The target is a MarR family winged helix-turn-helix transcriptional regulator from Actinomycetospora.

Target sequence: MERLARQVRELIVASDHYRQTMAAGLRIGISESAVLGHLLHNGRQTPSVIAARVGLTPASTTALLDRLAGAQLVRRMPNPHDRRSVLVELTDLGRSGVEEMYTMFAIDIDAALDQADPRLREEPELREALTDLLGRMAAALRERSGDRRGIEEALAEAHEAPGPGTDEAGRPDGPDDEAAGEVGDDDRHRRSG

Starting binder sequence: LPESFKGMPPEMQERFEKIGEKLMKVAKKQAAEAGDDDVSEEELKKRVDFALAILAYYYAQLL

Co-folded model of the target and the binder:
Amino acid sequence: MERLARQVRELIVASDHYRQTMAAGLRIGISESAVLGHLLHNGRQTPSVIAARVGLTPASTTALLDRLAGAQLVRRMPNPHDRRSVLVELTDLGRSGVEEMYTMFAIDIDAALDQADPRLREEPELREALTDLLGRMAAALRERSGDRRGIEEALAEAHEAPGPGTDEAGRPDGPDDEAAGEVGDDDRHRRSG
Amino acid sequence: LPESFKGMPPEMQERFEKIGEKLMKVAKKQAAEAGDDDVSEEELKKRVDFALAILAYYYAQLL
């Protein structure tokens, strides 16, 4: 038990160092990542659903979507169910790009399996048990921190909502009208979803 | 690759270069399907480099 807890802590530290390295070289906010993961997982969505998911104002969401569209990762299309709104979806480039990132992550996990007990590669039930354990650990940590998302959401979730306020001087769609709000209220209270 | 990638280890830069080559093919096809097949190679490269910057941050969030 003590050795397992130490290894989990070391994984968290390694992840934090990797993220710090990537963030230092990039001027990209967490919001872009959250939108890409949300669209991959949930399909096309309205800008207001996206804004609620990532905790941004309507103006900030428009600027973010403009940046993603400028990168050719998303596009806007007419909403067949509501002419007053549009749907946002991943393009082929966006989907391929996100899939390549998952593939790169999977290759790194696979390389770790090559150096681990061969049973982890050979026995699907053992891998499933490990996956379940990791999911239960994540859920326990979320519960202790007041994040009440369930185990299934933890296993399925690609991203967490980003923090507010990574606006750029882009092309805002209109005057700032910030009611759409952040994900939750300051803000680790979530209803079970 | 984006200029911001200079801080990455060389092996990570190489991995993103390979991904960029794959995404250039997708970007060319996507532009052609959108009727924008006059786009220069240089402009497509800029689009893919911008996309790679966003995607690298996405990758970092998977960890």

Nothing here is measured: every structure and every effect on binding is a model's prediction.

The first step makes two mutations in the binder, Arg15Trp and Tyr57Phe, and predicted affinity falls below that of the starting design. Arg15, on the binder's second helix, forms a salt bridge with target Asp108 and a hydrogen bond to the backbone of Met104. Tyr57, on the third helix, lies against target Ala23, Leu26 and residues 28 to 30. Tryptophan cannot make that salt bridge, but the mutant's position on the target is too uncertain to read new contacts or blame either mutation.

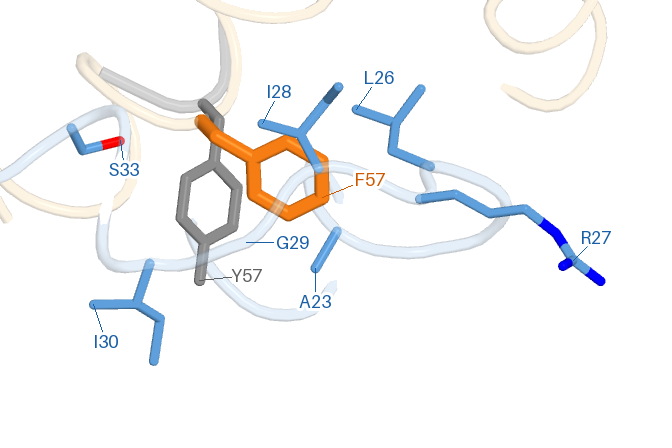
Tyr57Phe near target Leu26, Ile28 and Ile30, with the old side chain gray, the new one orange and target residues blue. Each close-up shows one of several predicted models, with close polar atoms joined by dashes; the description keeps to bonds found in a majority of the models.

With Leu63Arg, the binder's predicted hold on the target loosens. Leu63, the last residue, touches target Tyr18 and Phe105, whereas arginine keeps only Phe105. Binder Tyr59 also loses Tyr18, so a charged group seems a poor fit beside these aromatic rings.

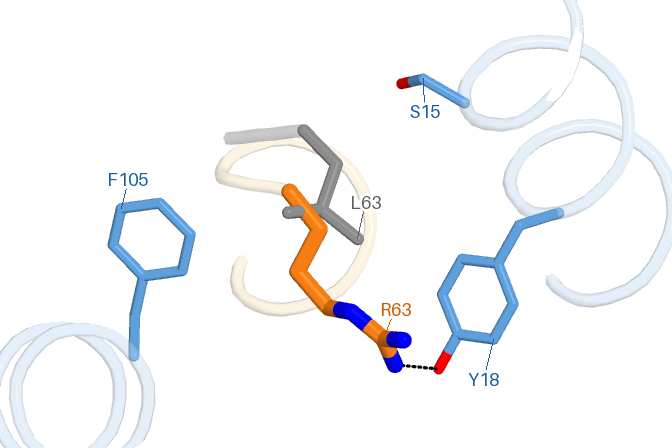
Leu63Arg with target Ser15, Tyr18 and Phe105.

Once Phe50Tyr and Tyr57Ala are introduced, the modelled interaction strengthens, and this becomes the best design so far. On the third helix, Tyr50 keeps target Ala71 and trades Gly70 for Arg67. Ala57 only grazes the stretch around target Leu26 and Ile28 that the tyrosine covered, while binder Met8, Met12 and Leu63 pick up target Leu26, Met22 and Arg19, respectively. Removing a bulky ring may let the binder settle better, though the two mutations cannot be separated.

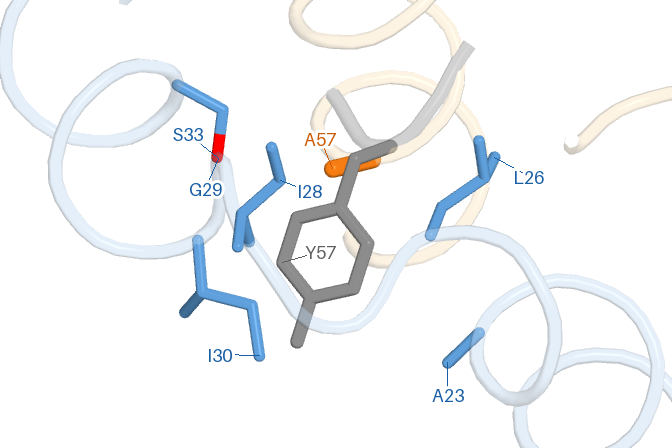
Tyr57Ala with target Ala23, Leu26, Ile28 and Ile30.

The predicted consequence of Ala57Pro is preserved binding, and alanine stays. Proline makes firmer contact with target Leu26, and small gains and losses appear elsewhere. It usually strains a helix, but here a compact side chain seems acceptable even without a backbone NH.

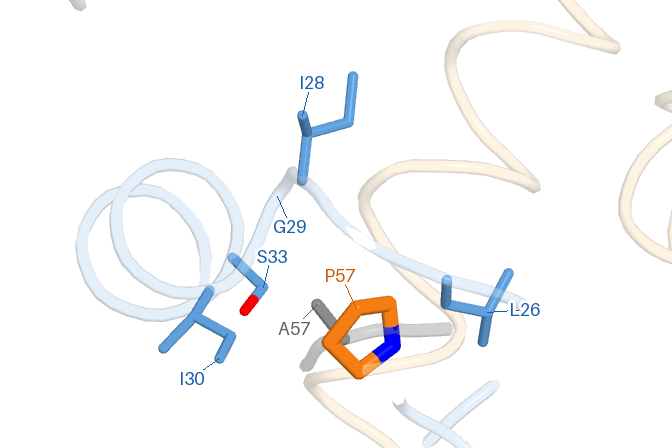
Ala57Pro with target Leu26, Ile28 and Ser33.

Computed affinity after Ala53Val and Leu62Gln stands about level with that of the best design so far, and neither is kept. Both lie on the third helix. Val53 reaches target Ile28, where alanine only brushed Leu26, while Gln62 gives up leucine's contact with target Met101 and merely skims Ser33 and Tyr102. A gain may be offsetting a loss, or both may matter little.

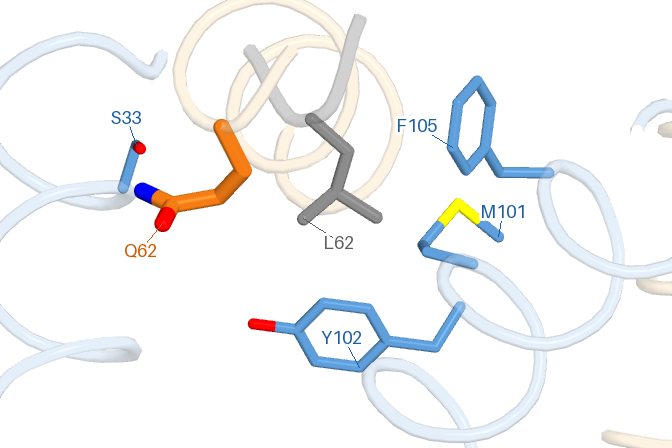
Leu62Gln with target Ser33, Met101, Tyr102 and Phe105.

With Glu33Asp, the predicted hold is essentially unchanged. Glu33, on the second helix, sits near the like charge of target Asp92, and the shorter aspartate has no stable partner on the target. Pulling the charge back brings no evident benefit, so the repulsion is probably mild, and glutamate stays.

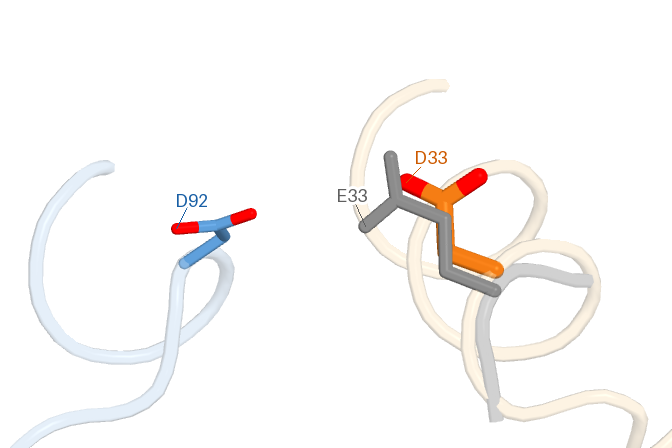
Glu33Asp with target Asp92.

Once Ser4Val and Ile54Ala go in, the modelled interaction weakens. Ser4, on the first helix, hydrogen-bonds to the backbone of target Gly25; valine replaces that bond with nonpolar contacts to Met22, Gly25 and Leu26. On the third helix, Ile54 reaches target Glu32, Leu68 and Leu73, but alanine retains only Glu32. Either the lost hydrogen bond or the uncovered leucines could be responsible, and a new hydrogen bond from binder Tyr50 to target Glu32 does not compensate.

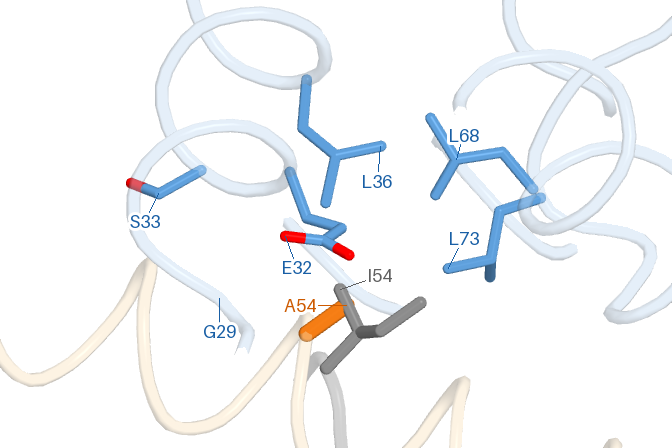
Ile54Ala with target Glu32, Leu68 and Leu73.

Val26Thr is predicted to preserve binding, and is not carried forward. Val26, on the second helix, rests against target Asp92, Leu93 and Ser96. Threonine loses Ser96 but has nearly the same branched shape, which may matter more here than being wholly nonpolar.

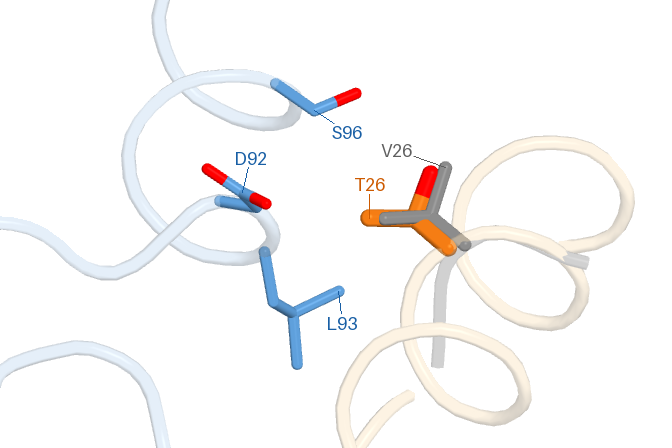
Val26Thr with target Asp92, Leu93 and Ser96.

Predicted affinity after Ile19Val and Gln30His, both on the second helix, stands below that of the best design so far. Val19 keeps target Glu100 and Met101 but loses Met104. Gln30 hydrogen-bonds to target Thr91 and to the backbone of Gln72, Asp92 and Leu93, whereas histidine finds no lasting contact. Losing that network is the likelier cause, since a rigid ring cannot easily mimic a flexible amide, but this step alone does not prove it.

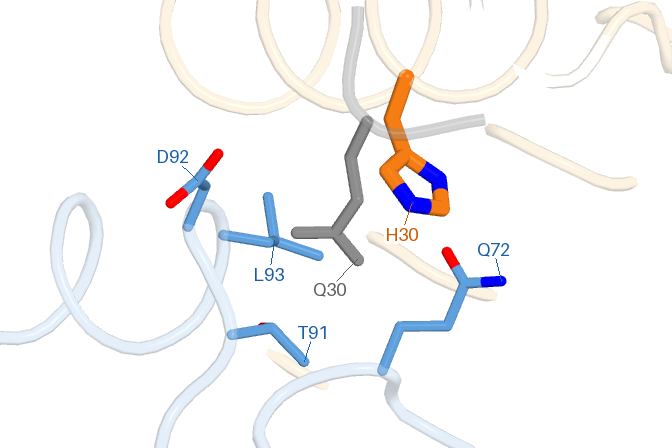
Gln30His with target Gln72, Thr91, Asp92 and Leu93.

With Val26Gln, the computed hold loosens sharply. Glutamine touches target Asp92 and Leu93, just as threonine does, so its own contacts do not explain the drop. One helical turn away, however, binder Gln30 loses its hydrogen bonds to target Thr91 and Asp92. The longer side chain probably disturbs this neighbor.

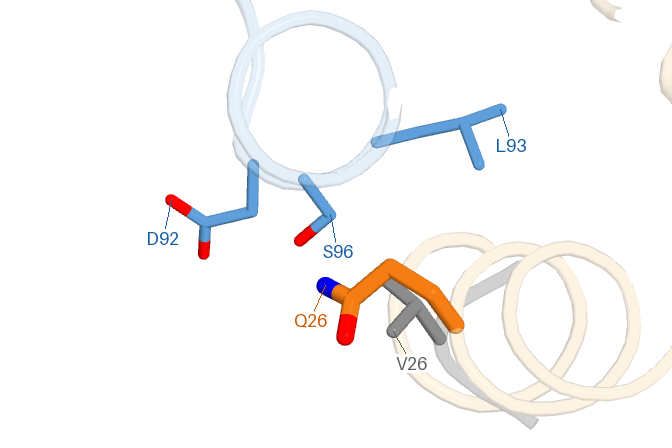
Val26Gln with target Asp92, Leu93 and Ser96.

Once Val26Ala is introduced, the predicted interaction weakens. Alanine reaches only target Leu93, and binder Leu23 slips away from target Ser96 and Gly97. Taken together, the variants suggest a space that alanine underfills, glutamine crowds, and valine or threonine fits.

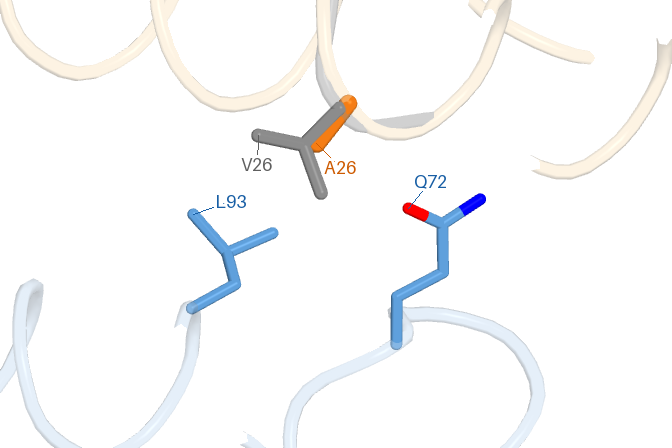
Val26Ala with target Gln72 and Leu93, the old binder superimposed on the new pose.

The modelled consequence of Ala27Trp with Leu62Ile is greatly weakened binding. Ala27, on the second helix, sits against target Leu93, and Leu62 against Met101 and Tyr102. The mutant cannot be placed reliably, so its contacts are unknown. Tryptophan in an alanine's space is the obvious suspect, although isoleucine's branching could contribute.

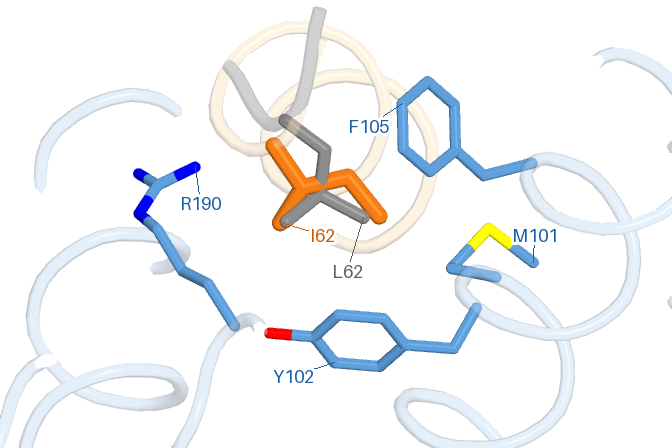
Leu62Ile with target Met101, Tyr102 and Phe105.

Predicted affinity after Ile54Leu and Leu55Asn stands below that of the best design so far. Leu54 keeps target Glu32 but exchanges Leu68 and Leu73 for Ile28 and Leu36. Leu55 lies against target Gly97, Val98 and Met101; asparagine loses Met101 and hydrogen-bonds to the backbone of Gly94 and Val98. Binder Arg15 also loses its bond to target Met104. The new hydrogen bonds may not repay the cost of burying an amide in greasy surroundings, though the shift at position 54 could matter too.

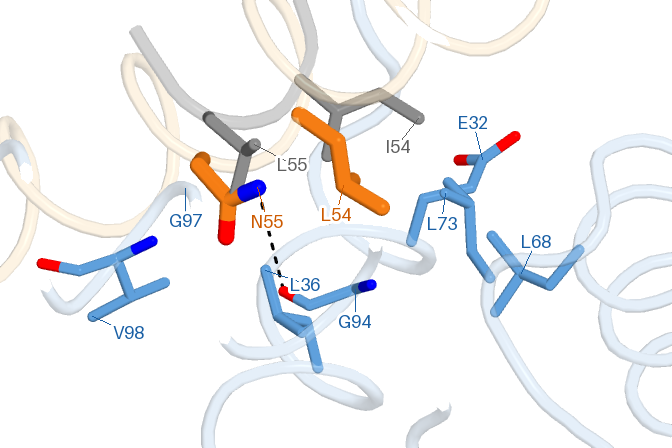
Ile54Leu and Leu55Asn with target Leu36, Leu68, Leu73, Gly94 and Val98.

With Tyr58Met and Leu63Gln, the expected hold is about the same, and neither is kept. On the third helix, methionine retains tyrosine's contacts with target Ser33, Val98 and Met101, but loses Gly37 and the hydrogen bond to Tyr102. Gln63 keeps only target Tyr18, giving up Arg19, Phe105 and a backbone hydrogen bond to Ser15. Gains elsewhere, including a hydrogen bond from binder Tyr50 to target Glu32, may balance these losses.

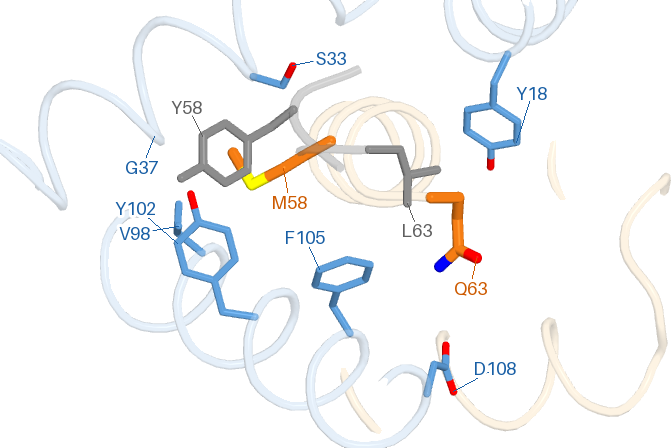
Tyr58Met and Leu63Gln with target Tyr18, Ser33, Val98, Tyr102 and Phe105.

Once Ala60Ile and Leu63Phe are introduced, the predicted interaction strengthens, giving a new best design so far. Ala60, late in the third helix, scarcely reaches target Arg19 and Met22, while isoleucine makes solid contact with Arg19 and Leu26. Phe63 loses Ser15 and Arg19 in this model but sets its ring against target Tyr18 and Phe105. Both add nonpolar bulk where there seems to be room, and either could supply the gain.

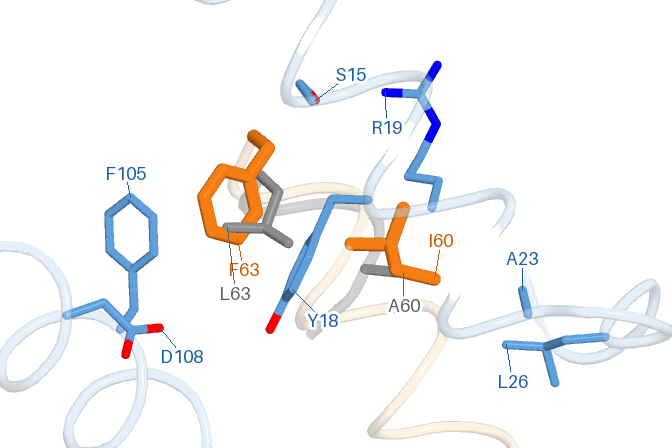
Ala60Ile and Leu63Phe with target Tyr18, Arg19, Leu26 and Phe105.

The computed consequence of Tyr58Met with Phe63Leu is weakened binding. Met58 gains target Leu36 but loses Gly37, Met101 and the hydrogen bond to Tyr102, while Leu63 touches the same target rings as phenylalanine. Since Met58 is tolerated alongside Gln63, losing the ring at position 63 may be the cost, but the backgrounds differ and neither mutation is isolated.

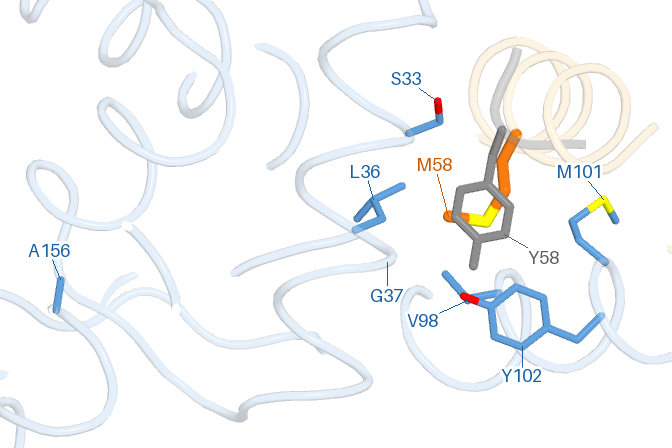
Tyr58Met with target Ser33, Leu36, Val98, Met101 and Tyr102.

Predicted affinity after Ile19Val alone stands above that of the best design so far, and the mutation is kept. This time valine touches target Glu100, Met101 and Met104, exactly as isoleucine does, so its own contacts do not explain the gain. Binder Phe5 and Met8 regain target Leu26 while a few third-helix contacts lapse, hinting at a small change in seating. The result also points to Gln30His as the trouble in the earlier pairing, albeit on a different background.

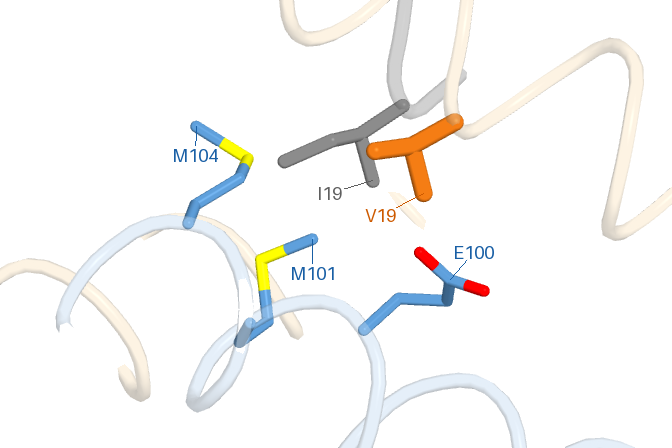
Ile19Val with target Glu100, Met101 and Met104.

With Leu62Gln alone, the modelled hold loosens. Leucine now touches target Tyr102 and Phe105, and glutamine keeps only Phe105. The backbone hydrogen bonds from binder Ala57 and Tyr58 to target Ser33 disappear too. A nonpolar side chain seems preferable here; the earlier neutral result may reflect compensation by Val53 or the different surroundings.

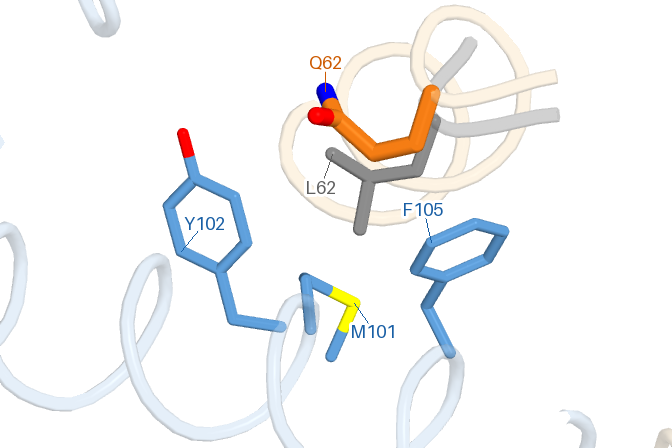
Leu62Gln with target Met101, Tyr102 and Phe105.

The best design overall carries Ile19Val, Phe50Tyr, Tyr57Ala, Ala60Ile and Leu63Phe. It is predicted to bind far better than the starting design, with a confidently modelled interface.

Final binder sequence: LPESFKGMPPEMQERFEKVGEKLMKVAKKQAAEAGDDDVSEEELKKRVDYALAILAAYYIQLF

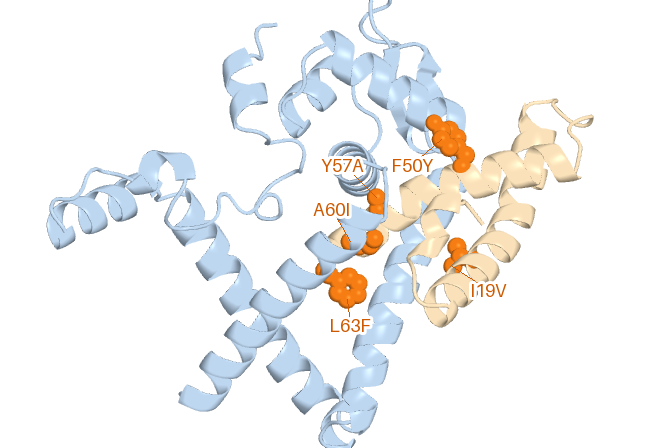
The whole final complex, with the target pale blue, the binder pale orange and side chains that differ from the start as orange spheres.

For this target, the predictions favor a largely nonpolar interface carried by the binder's second and third helices. On the third, Ile54 covers target Leu68 and Leu73, while Leu55 and Tyr58 meet Val98 and Met101. Position 57 appears to suit a small residue. The binder's end favors hydrophobic bulk, with Ile60, Leu62 and Phe63 spread over target Tyr18, Arg19, Leu26, Tyr102 and Phe105.

On the second helix, the predictions favor modest size: valine at 19 against target Met101 and Met104, valine or threonine at 26, and probably alanine at 27 beside target Leu93. The polar anchors to retain are binder Gln30, bonded around target Thr91 to Leu93, and probably Arg15, paired with target Asp108. The models argue against lengthening or shrinking position 26, arginine at 63, and glutamine alone at 62. Tryptophan at 15 or 27, histidine at 30, alanine or leucine at 54 and asparagine at 55 also look best avoided, though each is seen only alongside another mutation.